Biochemist: Our target is the DUF6484 domain-containing protein from Granulosicoccus. The site is awkward: strand edges offer backbone groups that need hydrogen-bonding partners, while the nonpolar patches are small and interrupted by threonines and by charges of both signs. A binder has to satisfy all of that at once. Here are the two chains, the second being a 69-residue minibinder.

Target sequence: MQKIAEIDLPVHSDKININESRNSALPAPVHGVLIGVLATLNQMGQPSVTYAGNHTARPVLAKSTTLIPTDAIGKKVALLFENGDITLPIVIGILQEPCTTAPVLSTIEDDTIHPAQSELIVDGRPIDLQAREQIILRCGKSSITMTSAGKIIIRGTYVSSKSSGANRIRGGSVQIN
Starting binder, our first baseline: SEVLRAYDDNGRLYAALIAFRLSPDTYSMSRSAREPNDGKPLQVGPFREVTRAELEAAREEFLDFARSQ

Folding the sequences together gives this model.
């Protein structure tokens, strides 16, 4: 049974009446703001963007309510869609980064967008997580921190380590209590 | 999407890598670069279809290039 998209509101994906579905090949209207990426600017300064729900091999030419500088290429943009049509994006703004209290000179920005999932899915390849200064896995009072200096810090109100095979602890020194 | 950007000493964008996924193993990718601090606007290169392996290699090359500046 195929799902029928709602035209006005995302209340139920199954609640489209027959007169709203007479053009069954048409995509559902897009309402609200979508976040996309500014992929390129042409020589006339017209932007092209990418966004979820667009599956073309090329960024989509968009209208814009604002001037778009070339330094904004790769930044996130707020999008609306002309008459709700997913193929007619309008850039309404460029998402700004928060101001810091200290000067920060950054020469490289990595703004990779994750899949919209709350968990890591292993597909038979190793997952390689890298950061320049530190990686923190945190859940409330529990954390695992890895630093560029080579420290690994495990904190929690309760820590358990079990294995059916060897459980080895080796270092230049080992302190317990 | 995967996005890398590099800025020169004047805060101008001099290099970018932009990719978005077409299928589990293919991406549309553009890599753009100019001489840092030359004052010219960055011109974005064409988007072409690449494999996941090609994208990972391009990311490594971008990082190596940006670090060498």

Structural biologist: One caution first: every structure and ranking we discuss is computed, and since none of these binders has been made or tested, any effect on binding is a prediction.

Biochemist: Let's start on the binder's helix, with arginine 67 to lysine. The positive charge stays and the head group changes. What happens?

Structural biologist: It ranks about the same, so the baseline stays as it is. Neither Arg67 nor Lys67 has a steady contact with the target, which probably explains the indifference. The modelled pose does shift somewhat.

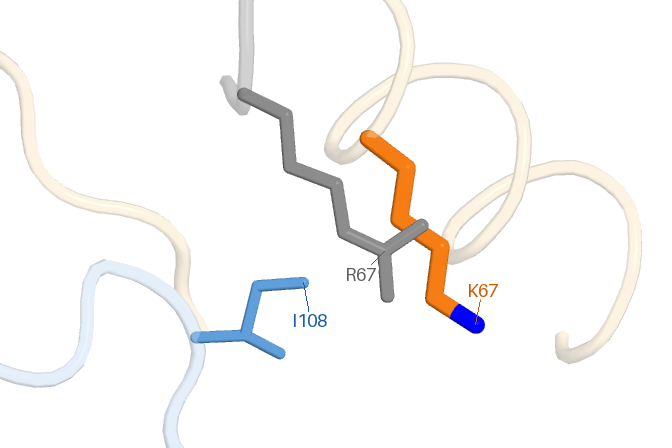
Arginine 67 to lysine, with the old side chain in gray, the new one in orange and the target's Ile108 in blue. These views use one predicted model apiece and draw its polar contacts as dashes; some don't hold up in repeat predictions, and the text doesn't count them.

Biochemist: The next step is in the binder's second strand: leucine 22 to valine, a slightly smaller nonpolar side chain.

Structural biologist: Again the ranking hardly moves, and the baseline is kept. Leu22 packs against the target's Ala57, and so does Val22. Both are nonpolar, so either can probably cover that small alanine.

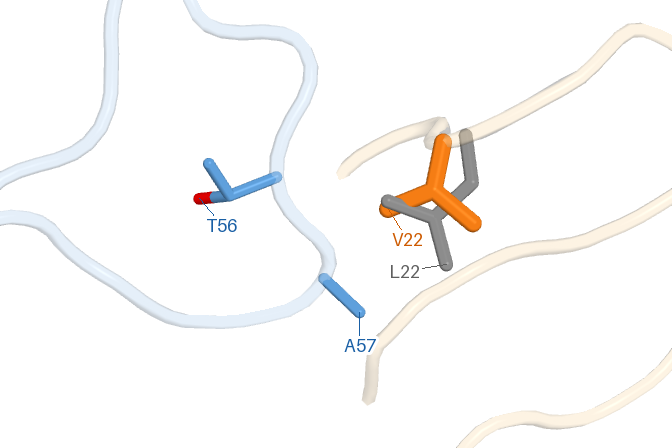
Leucine 22 to valine near the target's Thr56 and Ala57, with the old binder laid onto the new pose.

Biochemist: On the third strand, serine 28 to isoleucine exchanges a small hydroxyl side chain for a larger, greasy one.

Structural biologist: That ranks far worse, and the baseline stands. In the baseline, the Ser28 side chain hydrogen-bonds to the backbone of the target's Ala57. Isoleucine has no polar group to replace that bond, a likely reason for the loss. The variant's own pose is too uncertain to read contacts from.

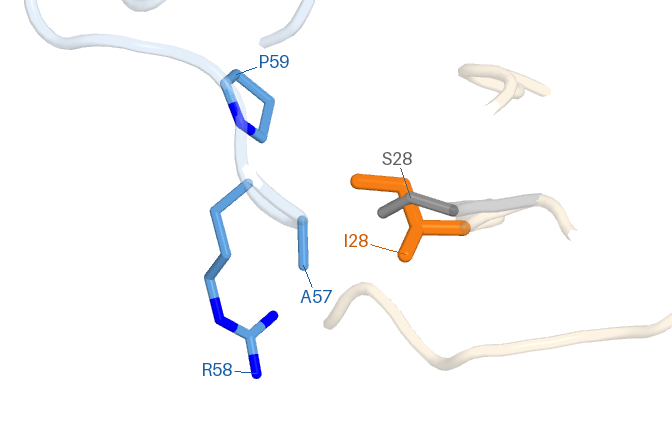
Serine 28 to isoleucine, laid onto the earlier design's pose, with the target's Ala57, Arg58 and Pro59.

Biochemist: Now three replacements together: leucine 4 to histidine on strand one, isoleucine 18 to phenylalanine on strand two, and valine 44 to tyrosine in a loop.

Structural biologist: The trio ranks far worse and is dropped. In the baseline, Leu4 packs on the target's Asp110, Ile18 on Ala39 and Gly74, and Val44 on Thr40 and Ile73. All three replacements change size or polarity at a contact, so the fit probably suffers, but this step can't say which one does the harm.

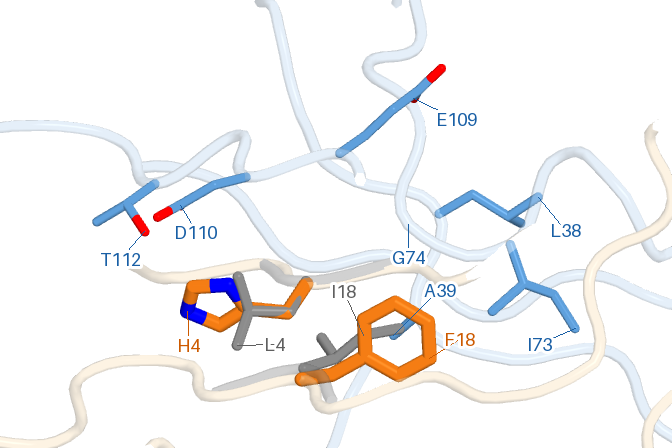
Isoleucine 18 to phenylalanine and leucine 4 to histidine, laid onto the earlier design's pose, near the target's Leu38, Ala39, Ile73, Gly74, Glu109, Asp110 and Thr112.

Biochemist: Back to strand two, with phenylalanine 20 to histidine: still a ring, but smaller and more polar.

Structural biologist: It ranks worse, so Phe20 remains. That phenylalanine packs across the target's Thr50, Ala57, Arg58 and Pro59. Histidine probably gives up some of that nonpolar coverage, although its new contacts can't be read reliably.

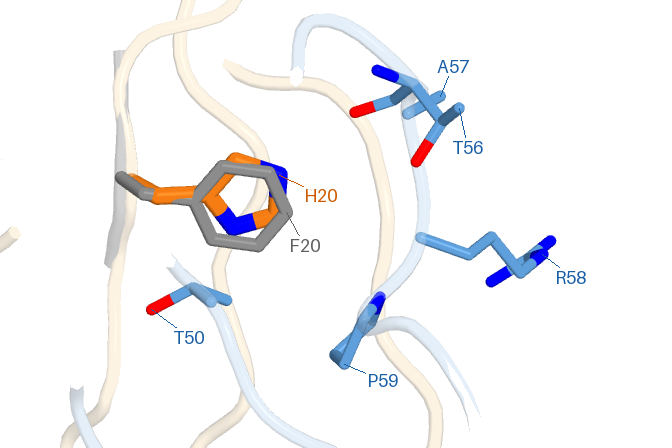
Phenylalanine 20 to histidine, laid onto the earlier design's pose, with the target's Thr50, Thr56, Ala57, Arg58 and Pro59.

Biochemist: Proline 41 to lysine puts a long, charged side chain in a loop.

Structural biologist: This one also ranks worse, and the baseline doesn't change. Pro41 packs on the target's Thr70. Trading a compact nonpolar residue for a flexible charged one plausibly weakens that contact.

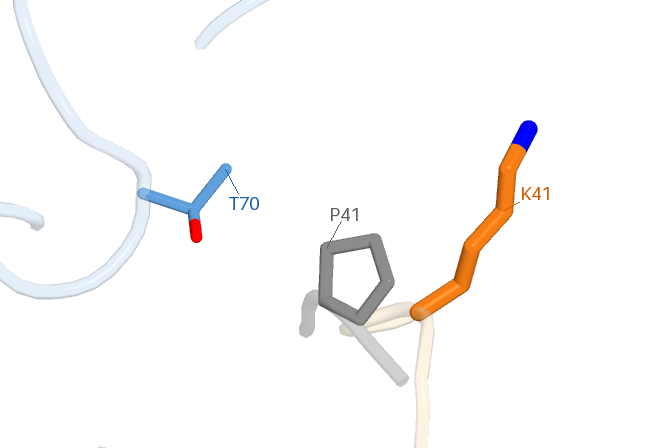
Proline 41 to lysine, laid onto the earlier design's pose, beside the target's Thr70.

Biochemist: Another trio: glutamate 2 to asparagine and tyrosine 7 to histidine on strand one, with isoleucine 18 to leucine on strand two.

Structural biologist: Together they rank worse, and none is carried forward. Glu2 packs on the target's Thr112, Tyr7 packs on Glu109 and pairs with Thr107 backbone to backbone, and Ile18 sits against Ala39 and Gly74. Any of these contacts could be the weak point; the step doesn't separate them.

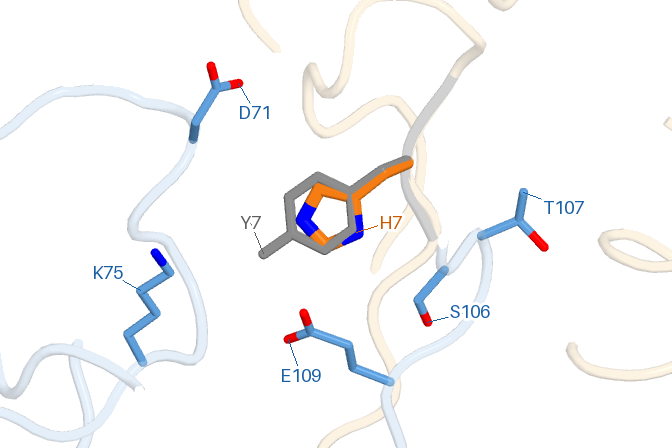
Tyrosine 7 to histidine, laid onto the earlier design's pose, near the target's Asp71, Lys75, Ser106, Thr107 and Glu109.

Biochemist: What about leucine 42 to histidine, a polar ring in place of a nonpolar loop side chain?

Structural biologist: Far worse in the ranking, so Leu42 stays. The contacts don't account for so large a drop, because Leu42 only grazes the target's Ile73.

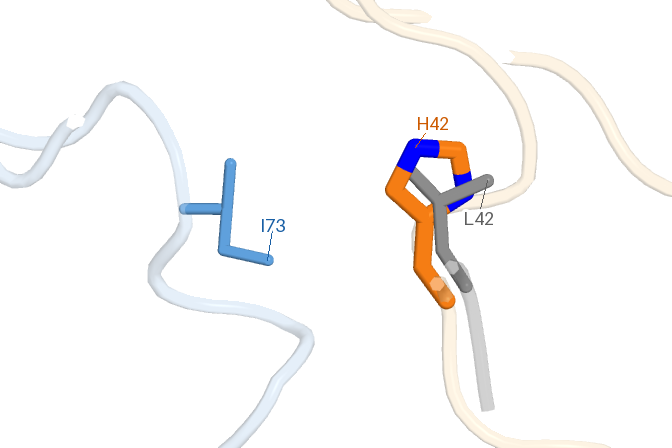
Leucine 42 to histidine, laid onto the earlier design's pose, with the target's Ile73.

Biochemist: In the same loop region, phenylalanine 47 to asparagine replaces an aromatic ring with a small amide.

Structural biologist: The variant ranks far worse, and the baseline holds. Phe47 packs on the target's Ala39 and Pro59, while its backbone hydrogen-bonds to Arg58. Asparagine lacks the nonpolar ring, and losing that packing is the likeliest cost.

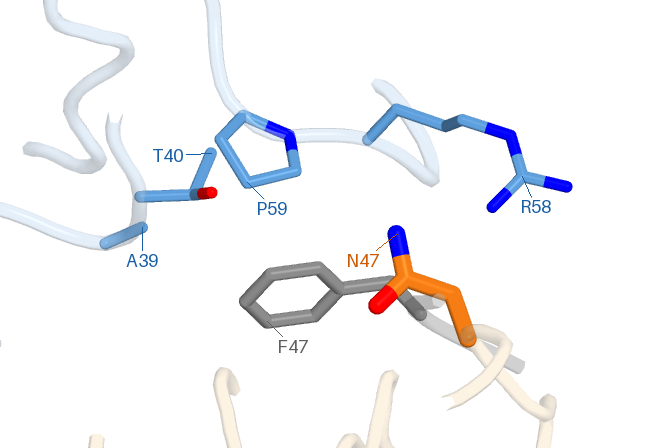
Phenylalanine 47 to asparagine, laid onto the earlier design's pose, with the target's Ala39, Thr40, Arg58 and Pro59.

Biochemist: Then valine 3 to tyrosine, a much larger side chain on strand one.

Structural biologist: It ranks far worse and isn't kept. Val3 packs on the target's Gly74 and Asp111, and its backbone pairs with Asp111. Tyrosine may simply be too big for the space valine fills.

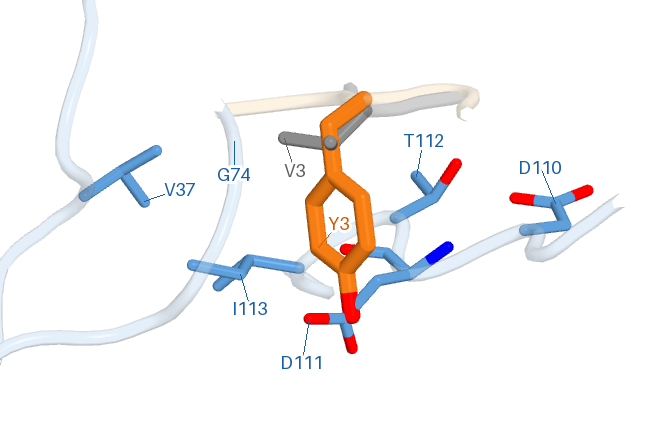
Valine 3 to tyrosine, laid onto the earlier design's pose, near the target's Val37, Gly74, Asp110, Asp111, Thr112 and Ile113.

Biochemist: Position 20 again, this time phenylalanine to leucine: nonpolar, but without a ring.

Structural biologist: That ranks far worse, so Phe20 survives a second challenge. Leucine keeps the greasy character yet is smaller and not aromatic. Taken with the histidine result, this suggests that neither a ring nor a nonpolar side chain is enough alone; size seems to matter too.

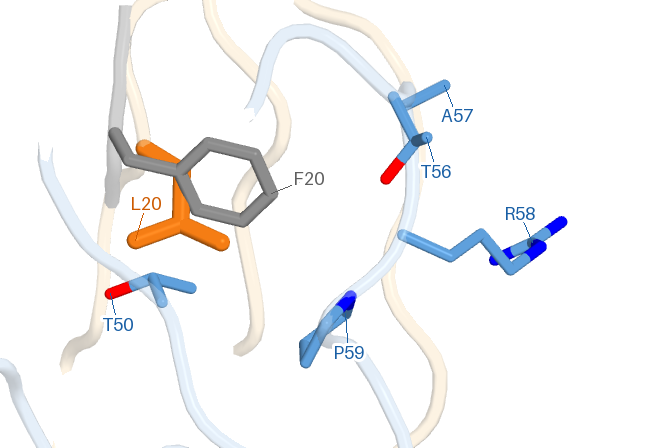
Phenylalanine 20 to leucine, laid onto the earlier design's pose, with the target's Thr50, Thr56, Ala57, Arg58 and Pro59.

Biochemist: Three more at once: arginine 5 to histidine on strand one, then leucine 13 to tyrosine and valine 44 to tryptophan in loops.

Structural biologist: The set ranks far worse, and the baseline is unchanged. Arg5 has the most to lose: it forms salt bridges with the target's Glu97, Glu109 and Asp111, and its side chain hydrogen-bonds to the backbone of Gly74. Leu13 packs on Asp71 and Ile73, and Val44 on Thr40 and Ile73. Weaker charge pairing by histidine may contribute, but the blame can't be divided.

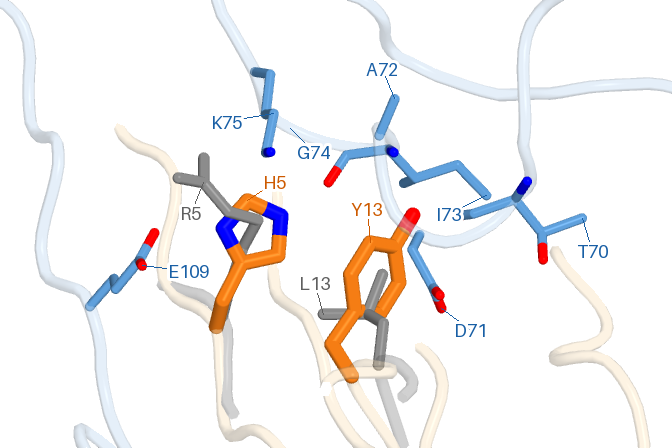
Arginine 5 to histidine and leucine 13 to tyrosine, laid onto the earlier design's pose, near the target's Thr70, Asp71, Ala72, Ile73, Gly74, Lys75 and Glu109.

Biochemist: Next, glutamate 2 to alanine and tyrosine 7 to threonine on strand one, combined with leucine 22 to valine on strand two.

Structural biologist: This combination ranks better and becomes the new baseline. The modelled pose shifts so that strand one pairs with a different part of the target: Thr7 pairs with Lys3 and Val3 with Ile7, backbone to backbone, in place of the old pairing with Thr107 and Asp111. Leu4 now packs on Glu6, Ala2 hardly meets Ile7, and Val22 still covers Ala57. Smaller side chains at 2 and 7 may permit the new pairing. Valine 22 made no real difference alone in the earlier pose, but the three aren't separated here.

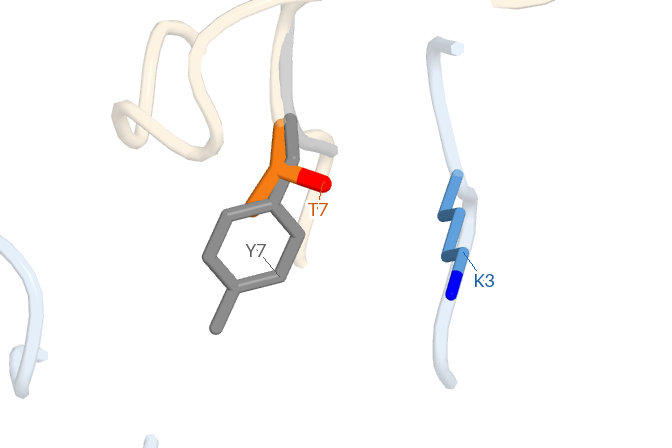
Tyrosine 7 to threonine near the target's Lys3, with the old binder laid onto the new pose.

Biochemist: On that new baseline, phenylalanine 20 to tryptophan brings a larger aromatic side chain that can also hydrogen-bond.

Structural biologist: It ranks far better and is carried forward. Trp20 still packs on the target's Thr50, Arg58 and Pro59, and its side chain gains a hydrogen bond to the backbone of Thr56. Its packing on Ala57 is no longer seen, but nearby Val22 now reaches His55 and Thr56, and Phe47 reaches Thr40. Greater aromatic surface plus one polar group is a reasonable explanation.

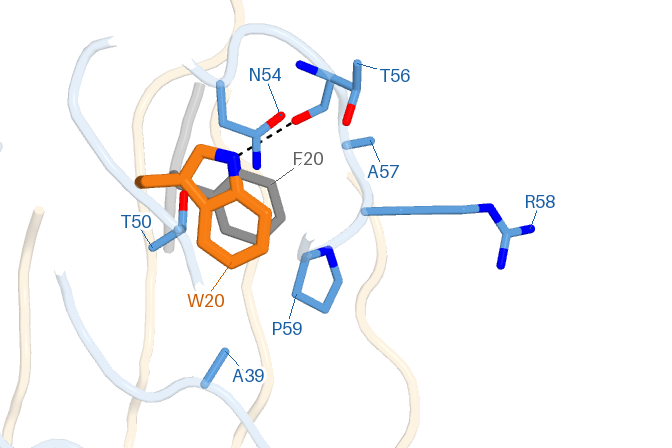
Phenylalanine 20 to tryptophan, with the target's Ala39, Thr50, Asn54, Thr56, Ala57, Arg58 and Pro59.

Biochemist: And phenylalanine 47 to tyrosine, which keeps the ring and adds a hydroxyl?

Structural biologist: Ranks better, and it joins the baseline. Tyr47 still packs on the target's Ala39 and Pro59, while its side chain adds a hydrogen bond to the backbone of Ala39. That bond probably outweighs the packing on Thr40, which is lost.

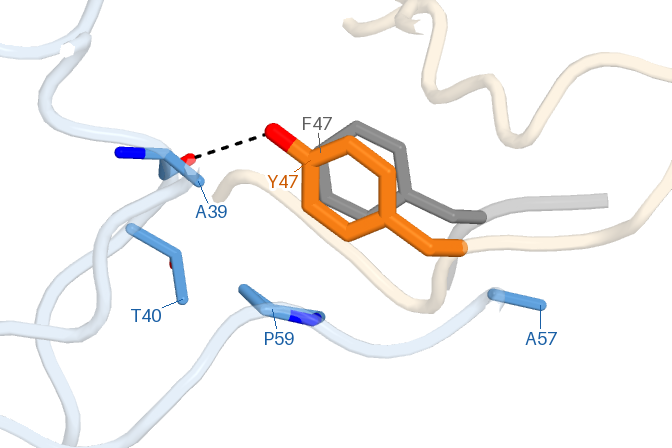
Phenylalanine 47 to tyrosine, with the target's Ala39, Thr40, Ala57 and Pro59.

Biochemist: One more trio: leucine 13 to phenylalanine, serine 28 to aspartate and valine 44 to threonine.

Structural biologist: They rank far worse together, and the baseline is retained. Leu13 packs on the target's Ile73, Ser28 hydrogen-bonds to and packs on Ala57, and Val44 packs on Thr40 and Ile73. Aspartate's added charge or threonine's polarity could hurt, but no single culprit is isolated.

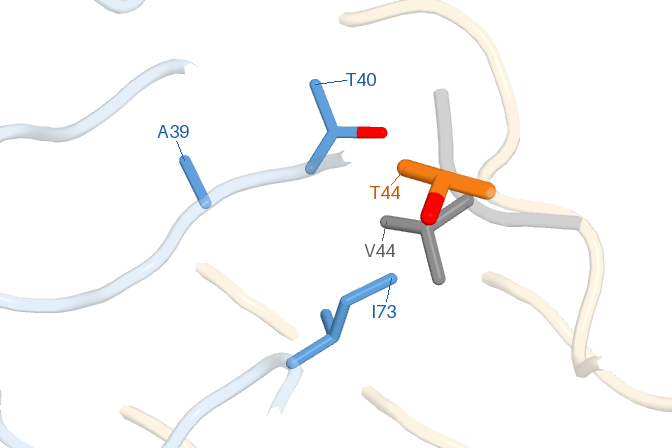
Valine 44 to threonine, laid onto the earlier design's pose, with the target's Ala39, Thr40 and Ile73.

Biochemist: So which design finishes on top?

Structural biologist: The one carrying alanine 2, threonine 7, tryptophan 20, valine 22 and tyrosine 47. It ranks far better than the starting binder.

Final binder: SAVLRATDDNGRLYAALIAWRVSPDTYSMSRSAREPNDGKPLQVGPYREVTRAELEAAREEFLDFARSQ

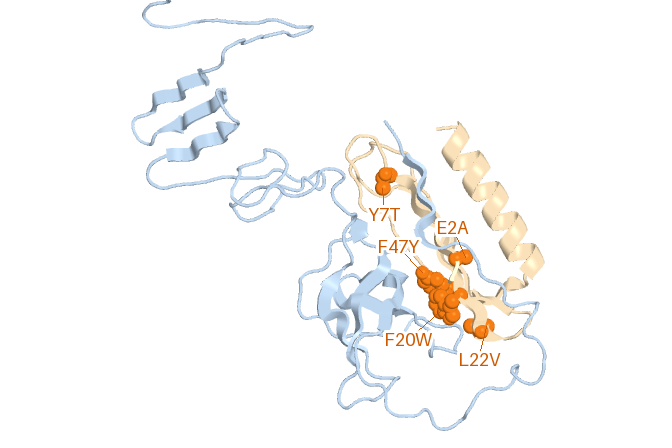
The whole final complex, with the target in pale blue, the binder in pale orange and the side chains that differ from the start as orange spheres.

Biochemist: What, then, does this target want from a binder?

Structural biologist: The predictions favor a large aromatic at position 20, best of all tryptophan, which covers the target's Thr50, Arg58 and Pro59 and bonds to the Thr56 backbone. Histidine and leucine both fall short there. Position 47 also wants a ring, preferably tyrosine; asparagine is a poor choice.

Biochemist: And the smaller side chains?

Structural biologist: Keep serine at 28, where it bonds to Ala57's backbone. Isoleucine fails alone, and aspartate fails in company. Valine suits position 3 and proline position 41, judging by single replacements made before the pose shifted. Leucine 42 is worth keeping too, though its contacts don't tell us why.

Biochemist: Where should we stay cautious?

Structural biologist: At 5, 13, 18 and 44, every replacement came in a losing group, so keeping arginine, leucine, isoleucine and valine is prudent rather than proven. Arg5 does look useful in the final model, where its side chain bonds to the backbone of Asp71 and Ile73, despite sitting near the like-charged Lys75. Alanine 2 and threonine 7 accompany the better strand pairing, but their separate shares are unknown. Charge placement also looks sensible elsewhere: the binder's Arg12 pairs with Asp71, and its Arg59 with Glu6. Overall, the predictions favor broad aromatics over the Thr50 to Pro59 stretch, small side chains where strands meet, and polar groups only where they find a partner.